# Designing a minibinder against a LytTR family regulator

The target is a LytTR family transcriptional regulator from Clostridia.

Target sequence: MKIIIEPGDMEEPEVIIRGRSGSEEVRQLLELLGGAGGISQIPLYAEEKEYFFRPEEISYFLTEGGKVSAYLESGVYEAKGRLYELARQLHHRGFIQISKSTVINAAMVAFVEVEFSGNYTAFLKDGKTKLLISRNYMKDFRKYIMEGR

Starting binder: GLVLEPIDEVEVDVTRSGPKEEIRDKLIALGKEYVKGGVIIIFDAPKPNYYTLELFLYDPKKGRGLPLPLYIEAEFTEEDKLIAKVYKVLKKN

Modelled complex:
Amino acid sequence: MKIIIEPGDMEEPEVIIRGRSGSEEVRQLLELLGGAGGISQIPLYAEEKEYFFRPEEISYFLTEGGKVSAYLESGVYEAKGRLYELARQLHHRGFIQISKSTVINAAMVAFVEVEFSGNYTAFLKDGKTKLLISRNYMKDFRKYIMEGR
Amino acid sequence: GLVLEPIDEVEVDVTRSGPKEEIRDKLIALGKEYVKGGVIIIFDAPKPNYYTLELFLYDPKKGRGLPLPLYIEAEFTEEDKLIAKVYKVLKKN
């Protein structure tokens, strides 16, 4: 096993595993790394690479053309699975579906504005992202932030 | 069906002809003075010259509901002053 340490100014170290996907060595490395902190991480994909992120790093998931994208400050990644499956998996981590096409991390919401049209706009804490909360989902969203479910 | 306990009444320094976003942002800032910690806010303008805020205490790490949102309603008077009434939302028993 080859280990390379590159100097850098990043706040947290980065781990890159280069190897055959699904090999026993890769699996054993993931097990050694995955036990720290007690927080499950979510695999996301970009450029044929598998990245592991904590749920709190993800702002929202969006379905586009049959593909689910995860939006993070660091970039946009593909998520495997259907949107509703991700919502169920992450419901206890602050994620809720807000339209047919969007699952939001409630922790990323700064405020919601009620639109004259009867729809709702979620303004995210990044100060630039706005997401539609469809009318049919707003009652559940309100209940979720009030009750934590 | 909300039960509301009045806790404050504040004049908000805005102009009636100003942008709605200024009114929204100043009411949000006002509401944050009454709570500590993370909040999610629902802002509405359900009729002319009248605004509401619901402020929910939200802790994403716990995943359980937090009681007692703060409620603010604000309305322009005939003197073009925006008066915000701040309420604590009480659970009904």
């Amino acid at each position: 096993m080859k280990i390379i340490i590159e100097p850098g100014d990043m706040e947290e170290p980065e781990v890159i595993i280069r190897g055959r996907s699904g090999s026993e060595e890769v699996r054993q490395l993931l097990e050694l790394l995955g036990g720290a902190g007690g927080i499950s991480q979510i695999p996301l994909y970009a450029e044929e690479k598998e990245y592991f992120f904590r749920p709190e790093e993800i702002s929202y998931f969006l379905t586009e053309g049959g593909k689910v994208s995860a939006y993070l400050e660091s970039g946009v990644y593909e998520a495997k699975g259907r949107l509703y499956e991700l919502a169920r998996q992450l419901h206890h981590r602050g994620f809720i579906q807000i339209s047919k096409s969007t699952v939001i991390n409630a922790a990323m919401v700064a405020f919601v504005e009620v639109e004259f049209s009867g729809n709702y706009t979620a303004f995210l804490k990044d100060g630039k992202t706005k997401l539609l909360i469809s009318r049919n989902y707003m009652k559940d969203f309100r209940k979720y932030i009030m009750e934590g479910r | 069906g909300l039960v509301l306990e009045p806790i404050d009444e504040v004049e908000v320094d805005v102009t009636r002809s100003g942008p709605k976003e200024e009114i929204r942002d100043k009411l949000i800032a006002l509401g944050k003075e009454y709570v500590k910690g993370g909040v999610i806010i629902i802002f509405d303008a359900p009729k002319p010259n009248y605004y509401t805020l619901e402020l929910f205490l939200y802790d994403p790490k716990k995943g359980r509901g937090l009681p007692l949102p703060l409620y603010i309603e604000a309305e322009f008077t005939e003197e073009d002053k925006l008066i915000a009434k701040v309420y604590k939302v009480l659970k009904k028993n």

All structures and outcomes here are computed predictions, untested in the laboratory.

Step 1. Lys20His/Tyr58Ile/Gly65Arg alters the starting binder, whose helical Lys20 forms a salt bridge with target Glu113. In a binder loop, Tyr58 rests on target Ala106, Ala107 and Ile145, and Gly65 skims target Met146 through Gly148. Predicted binding is weaker. His20 hydrogen-bonds to Glu113, Ile58 only grazes Ile145, and Arg65 lies along Ile145 through Glu147, bonding to the Met146 backbone. The gains probably cannot offset the lost ring and charge pair. The start remains the current lead.

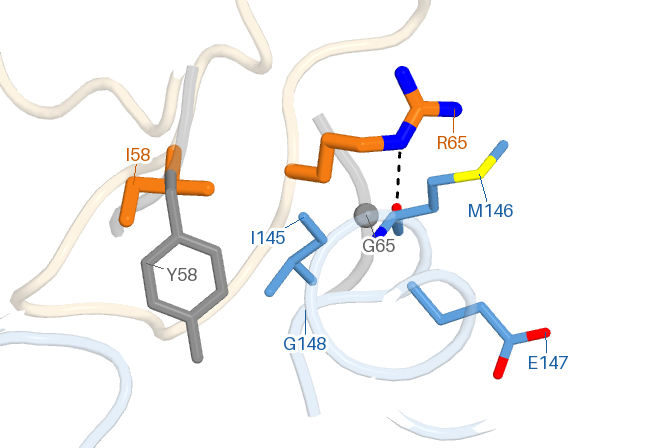
Gly65Arg and Tyr58Ile near target Ile145 through Gly148 (blue), with old side chains gray, new ones orange and the old binder laid onto the new pose. Here and below, any dashes link polar atoms that lie close in one sampled model; the text goes by what most predictions agree on, which may be fewer bonds.

Step 2. Arg24Gly removes a helical side chain that lies against target Phe111 and pairs with target Glu113. The variant is far less likely to bind, by the model, and has no reliable placement. Glycine can supply neither contact and may also loosen the helix.

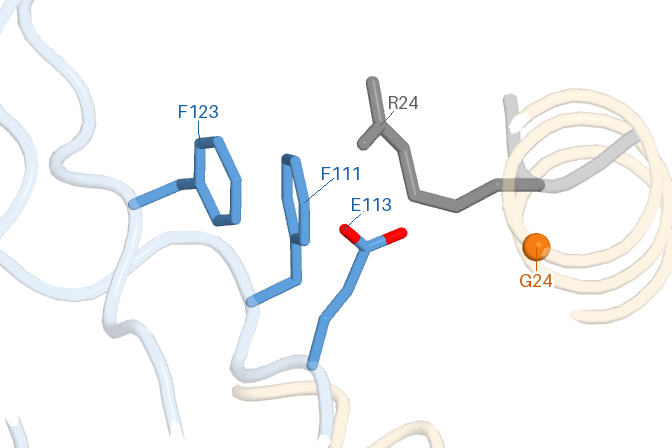
Arg24Gly with target Phe111, Glu113 and Phe123.

Step 3. Arg24Lys/Asp44Leu/Leu66Ser changes that arginine, a strand aspartate touching target Val114, and a loop leucine backbone-bonded to target Met146. This is expected to hurt greatly. Lys24 keeps the salt bridge without the Phe111 packing, Leu44 makes backbone bonds to target Val112 and Val114, and Ser66 hardly reaches Met146. Binder Lys20, Ile40 and Ile41 also lose contacts. Charge alone may be insufficient at position 24, though the changes cannot be separated.

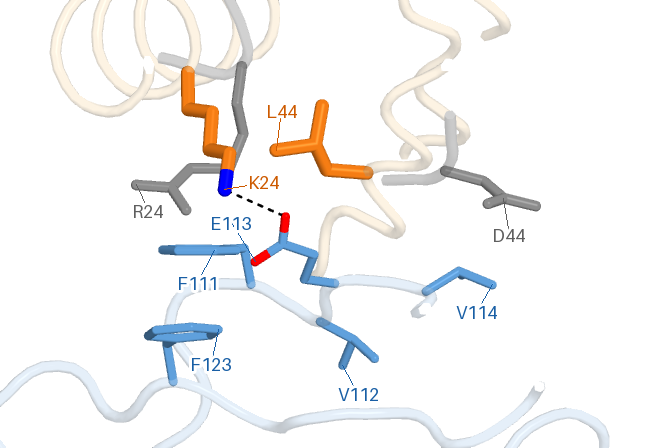
Arg24Lys and Asp44Leu with target Phe111 through Val114.

Step 4. In Ile41Gln/Tyr58Arg/Leu66Gln, two familiar loop positions change alongside strand residue Ile41, which contacts target Phe111 and backbone-bonds to target Val112. Predicted binding is much weaker. Gln41 keeps only the backbone bond, Arg58 retains only Ile145, and Gln66 loses its bond to Met146. Although binder Ile42 gains contact with Val112, polar replacements seem poorly suited to this nonpolar surface.

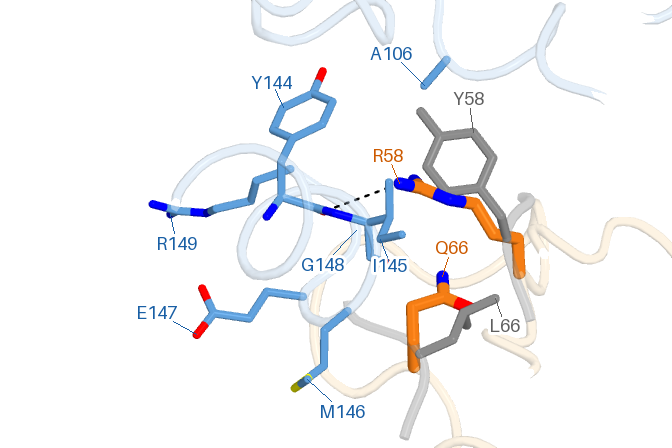
Tyr58Arg and Leu66Gln with target Ala106 and Tyr144 through Arg149.

Step 5. Arg24Leu/Asp44Leu/Leu57Ser replaces the arginine on target Phe111 and Glu113, the aspartate on Val114, and a strand leucine brushing Ile145. The combination is predicted to be strongly deleterious, and no dependable complex emerges. Leu24 cannot form a salt bridge, which plausibly contributes.

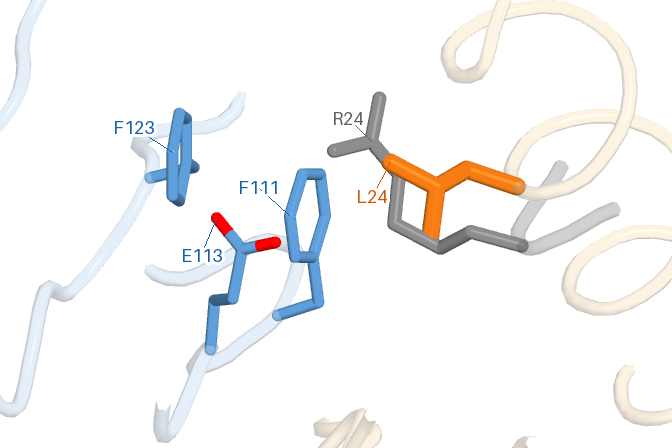
Arg24Leu with target Phe111, Glu113 and Phe123.

Step 6. Arg24Tyr/Asp44Phe/Gly65Lys puts rings where the binder meets target Phe111, Glu113 and Val114, and a charge near target Glu147. The design is predicted to bind far worse, with a pose too uncertain to interpret. Tyrosine might cover Phe111, but it lacks arginine's positive charge.

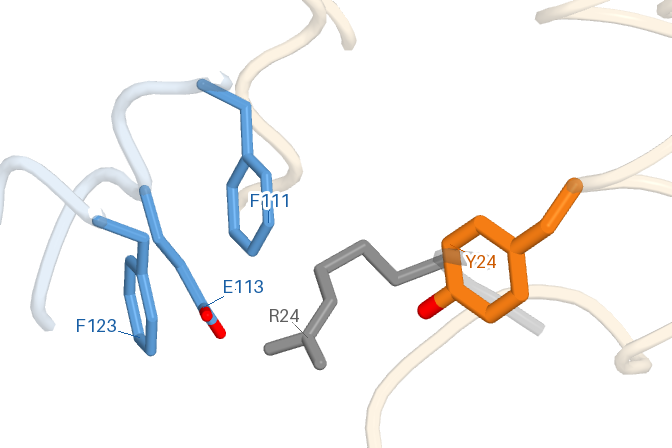
Arg24Tyr, laid onto the earlier design's pose, with target Phe111, Glu113 and Phe123.

Step 7. Ile42Lys/Phe43Ser/Glu54Trp alters the binder's sheet. Ile42 touches target Met138 and Arg142, Phe43 lies on target Glu113 while backbone-bonding to Val112 and Val114, and Glu54 forms a salt bridge with Arg142. Predicted binding is far weaker, and the binder finds no convincing position. Placing lysine near Arg142 while removing the acidic partner could cause repulsion, and serine probably sacrifices packing.

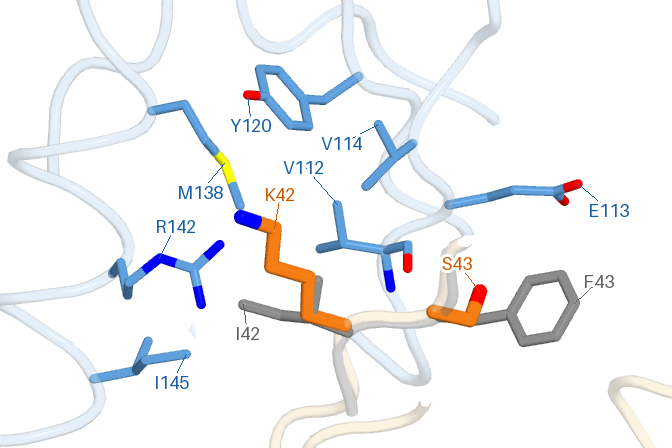
Ile42Lys and Phe43Ser, laid onto the earlier design's pose, with target Val112 through Val114, Met138 and Arg142.

Step 8. Glu54Trp alone replaces that acidic partner of target Arg142. It is expected to hurt. Trp54 makes only glancing contact with Arg142, while the backbone of binder Gly63 gains a hydrogen bond to target Tyr144. The salt bridge appears useful, and the larger drop in step 7 suggests an added cost from position 42, 43 or both.

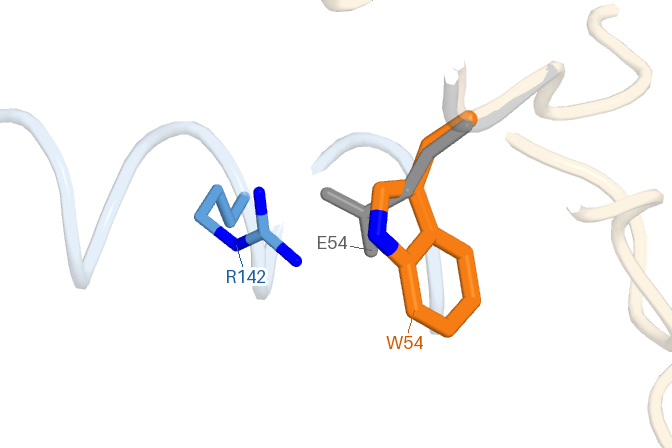
Glu54Trp with target Arg142.

Step 9. Arg24Ala/Phe43Leu/Leu66Ala trims residues that meet target Phe111 through Val114 and Met146. By the model, this variant is much less likely to bind. Leu43 preserves the old contacts, but Ala24 merely touches Glu113 and Ala66 disengages. Binder Lys20 loses its salt bridge and Ile41 leaves Phe111, as in step 3. Scattered gains, including a hydrogen bond from Asp44 to target Tyr120, apparently cannot compensate.

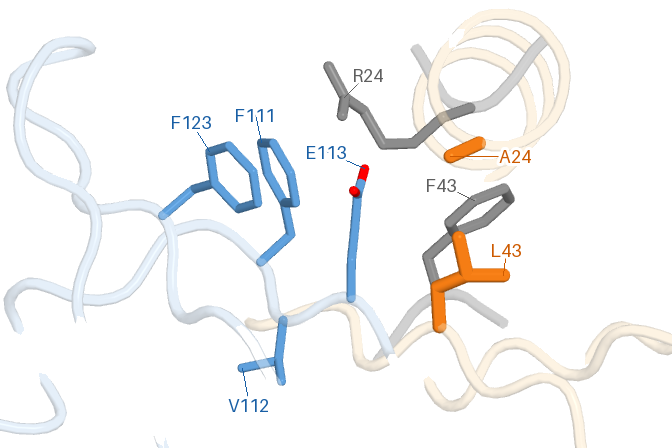
Phe43Leu and Arg24Ala with target Phe111 through Glu113 and Phe123.

Step 10. Asp44Asn removes the charge from the residue resting on target Val114. The change is predicted to be neutral and is not kept. Asn44 makes the same contact, suggesting that the negative charge is dispensable.

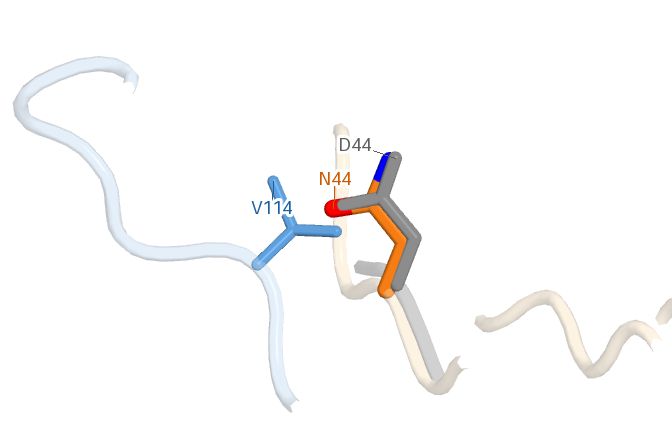
Asp44Asn with target Val114.

Step 11. Ile40Tyr/Asp44Ile/Arg64Thr changes that aspartate, a strand isoleucine against target Ala106 and Ile145, and a loop arginine grazing target Glu147 and Gly148. The variant is predicted to bind worse. Tyr40 only brushes target Val109, and Thr64 stays peripheral. Ile44 backbone-bonds to target Val112 and Val114, while binder Ile41 leaves Phe111 for Ala106 and Ile145, ceding its Val112 bond to Ile42. Binder Lys20 loses its salt bridge. The strand seems to slip along the target, perhaps to accommodate tyrosine.

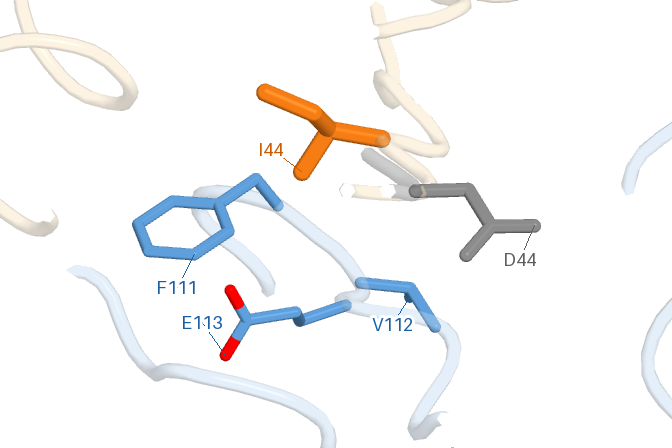
Asp44Ile with target Phe111 through Glu113, the old binder laid onto the new pose.

Step 12. Arg24His changes only the arginine spanning target Phe111 and Glu113. It is predicted to be highly deleterious, leaving the binder's placement unresolved. Histidine is shorter and mostly uncharged, so this fits the idea that position 24 needs both charge and extended packing.

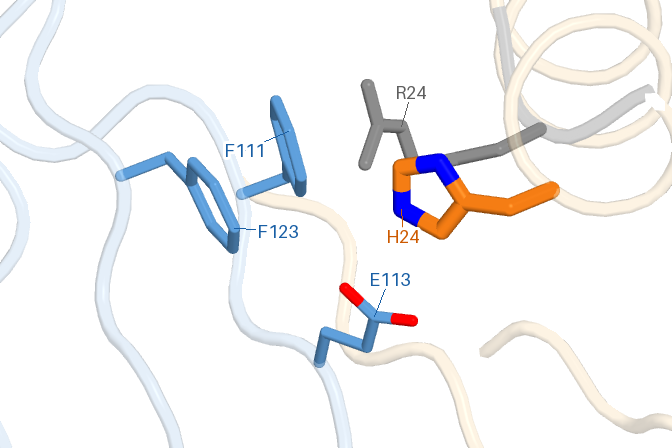
Arg24His with target Phe111, Glu113 and Phe123.

Step 13. Pro46Ser alters a loop residue just beyond the binder's interface strand, with no consistent target contact. Predicted binding is stronger, and this becomes the current lead. Ser46 lightly touches target Val114 through Phe116, binder Ala45 gains a backbone bond to Val114, and binder Lys92 settles against target Met146. Proline restricts the backbone and lacks an amide hydrogen, so replacing it probably lets the strand pairing extend.

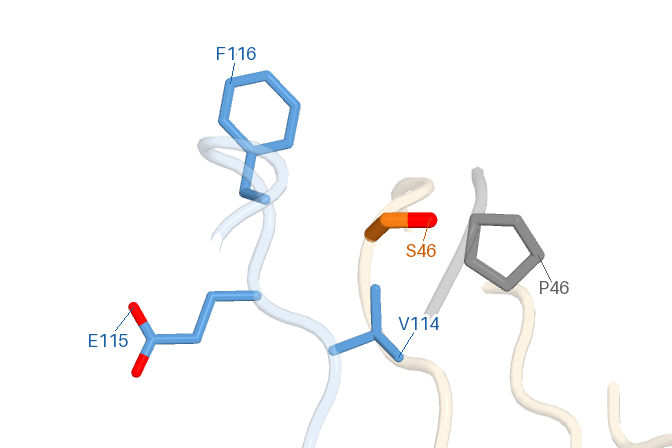
Pro46Ser with target Val114, Glu115 and Phe116.

Step 14. Gly18Ser/Gly38Asn/Lys92Val, added to Pro46Ser, replaces two loop glycines without stable target contacts and the strand lysine on target Met146. The set is expected to help and is carried forward. Ser18 and Asn38 stay off the target, and Val92 scarcely meets Met146. Binder Ile40 gains packing with target Val109, and Ile41 a backbone bond to target Ala110. The changed residues' own contacts do not explain the result, so the effect may be indirect.

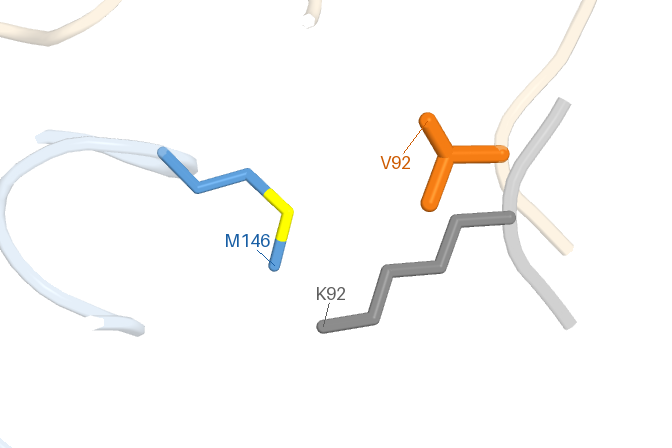
Lys92Val with target Met146.

Step 15. Ala29Glu adds a charge at a helix position lacking persistent target contact. Predicted binding is essentially unchanged, so the current lead stands. Glu29 also stays clear of the target, which likely explains the indifference.

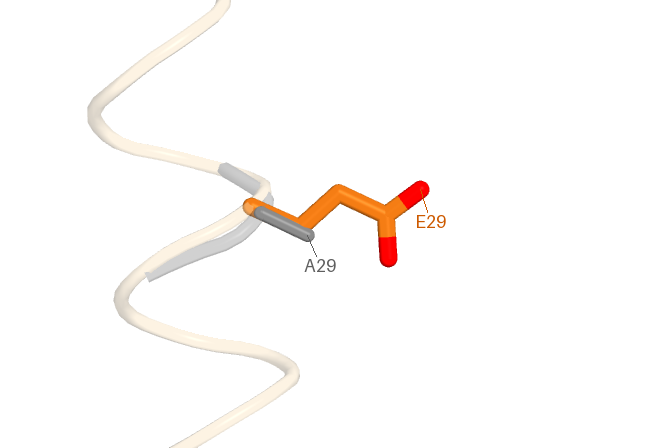
Ala29Glu, with no target residue near enough to draw.

The best design overall comes from step 14. It carries Gly18Ser/Gly38Asn/Pro46Ser/Lys92Val and is predicted to bind far better than the start, with a confidently modelled interface.

Final binder: GLVLEPIDEVEVDVTRSSPKEEIRDKLIALGKEYVKGNVIIIFDASKPNYYTLELFLYDPKKGRGLPLPLYIEAEFTEEDKLIAKVYKVLKVN

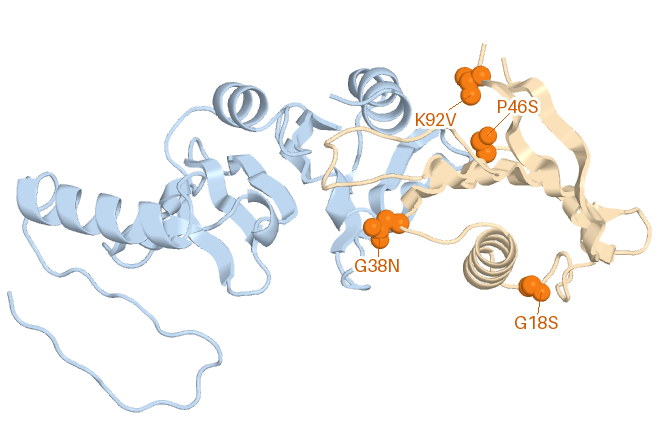
The final complex, with the target pale blue, the binder pale orange and side chains differing from the start as orange spheres.

The predictions favor a binder strand paired with target Ala110 through Val114, using the backbones of Ile41 and Phe43 and continuing through Ala45 and Ser46. On the binder's helix they favor arginine at 24, for target Phe111 and Glu113, and lysine at 20, for target Glu113 and Glu115. An acid at binder position 54 complements target Arg142.

They also favor nonpolar packing: binder Ile28 and Ile41 on target Phe111, Ile42 along target Arg142, and Ile40, Phe56, Tyr58 and Pro60 across target Ala106, Ala107, Ile145 and Met146. Support for these residues and Lys20 comes only from contacts or combined changes. Binder position 44 tolerates asparagine, and position 29 glutamate. The predictions argue against replacing Arg24, removing the acid at 54 or leaving proline at 46, and more tentatively against a bulky ring at 40 or polar side chains at the packing positions.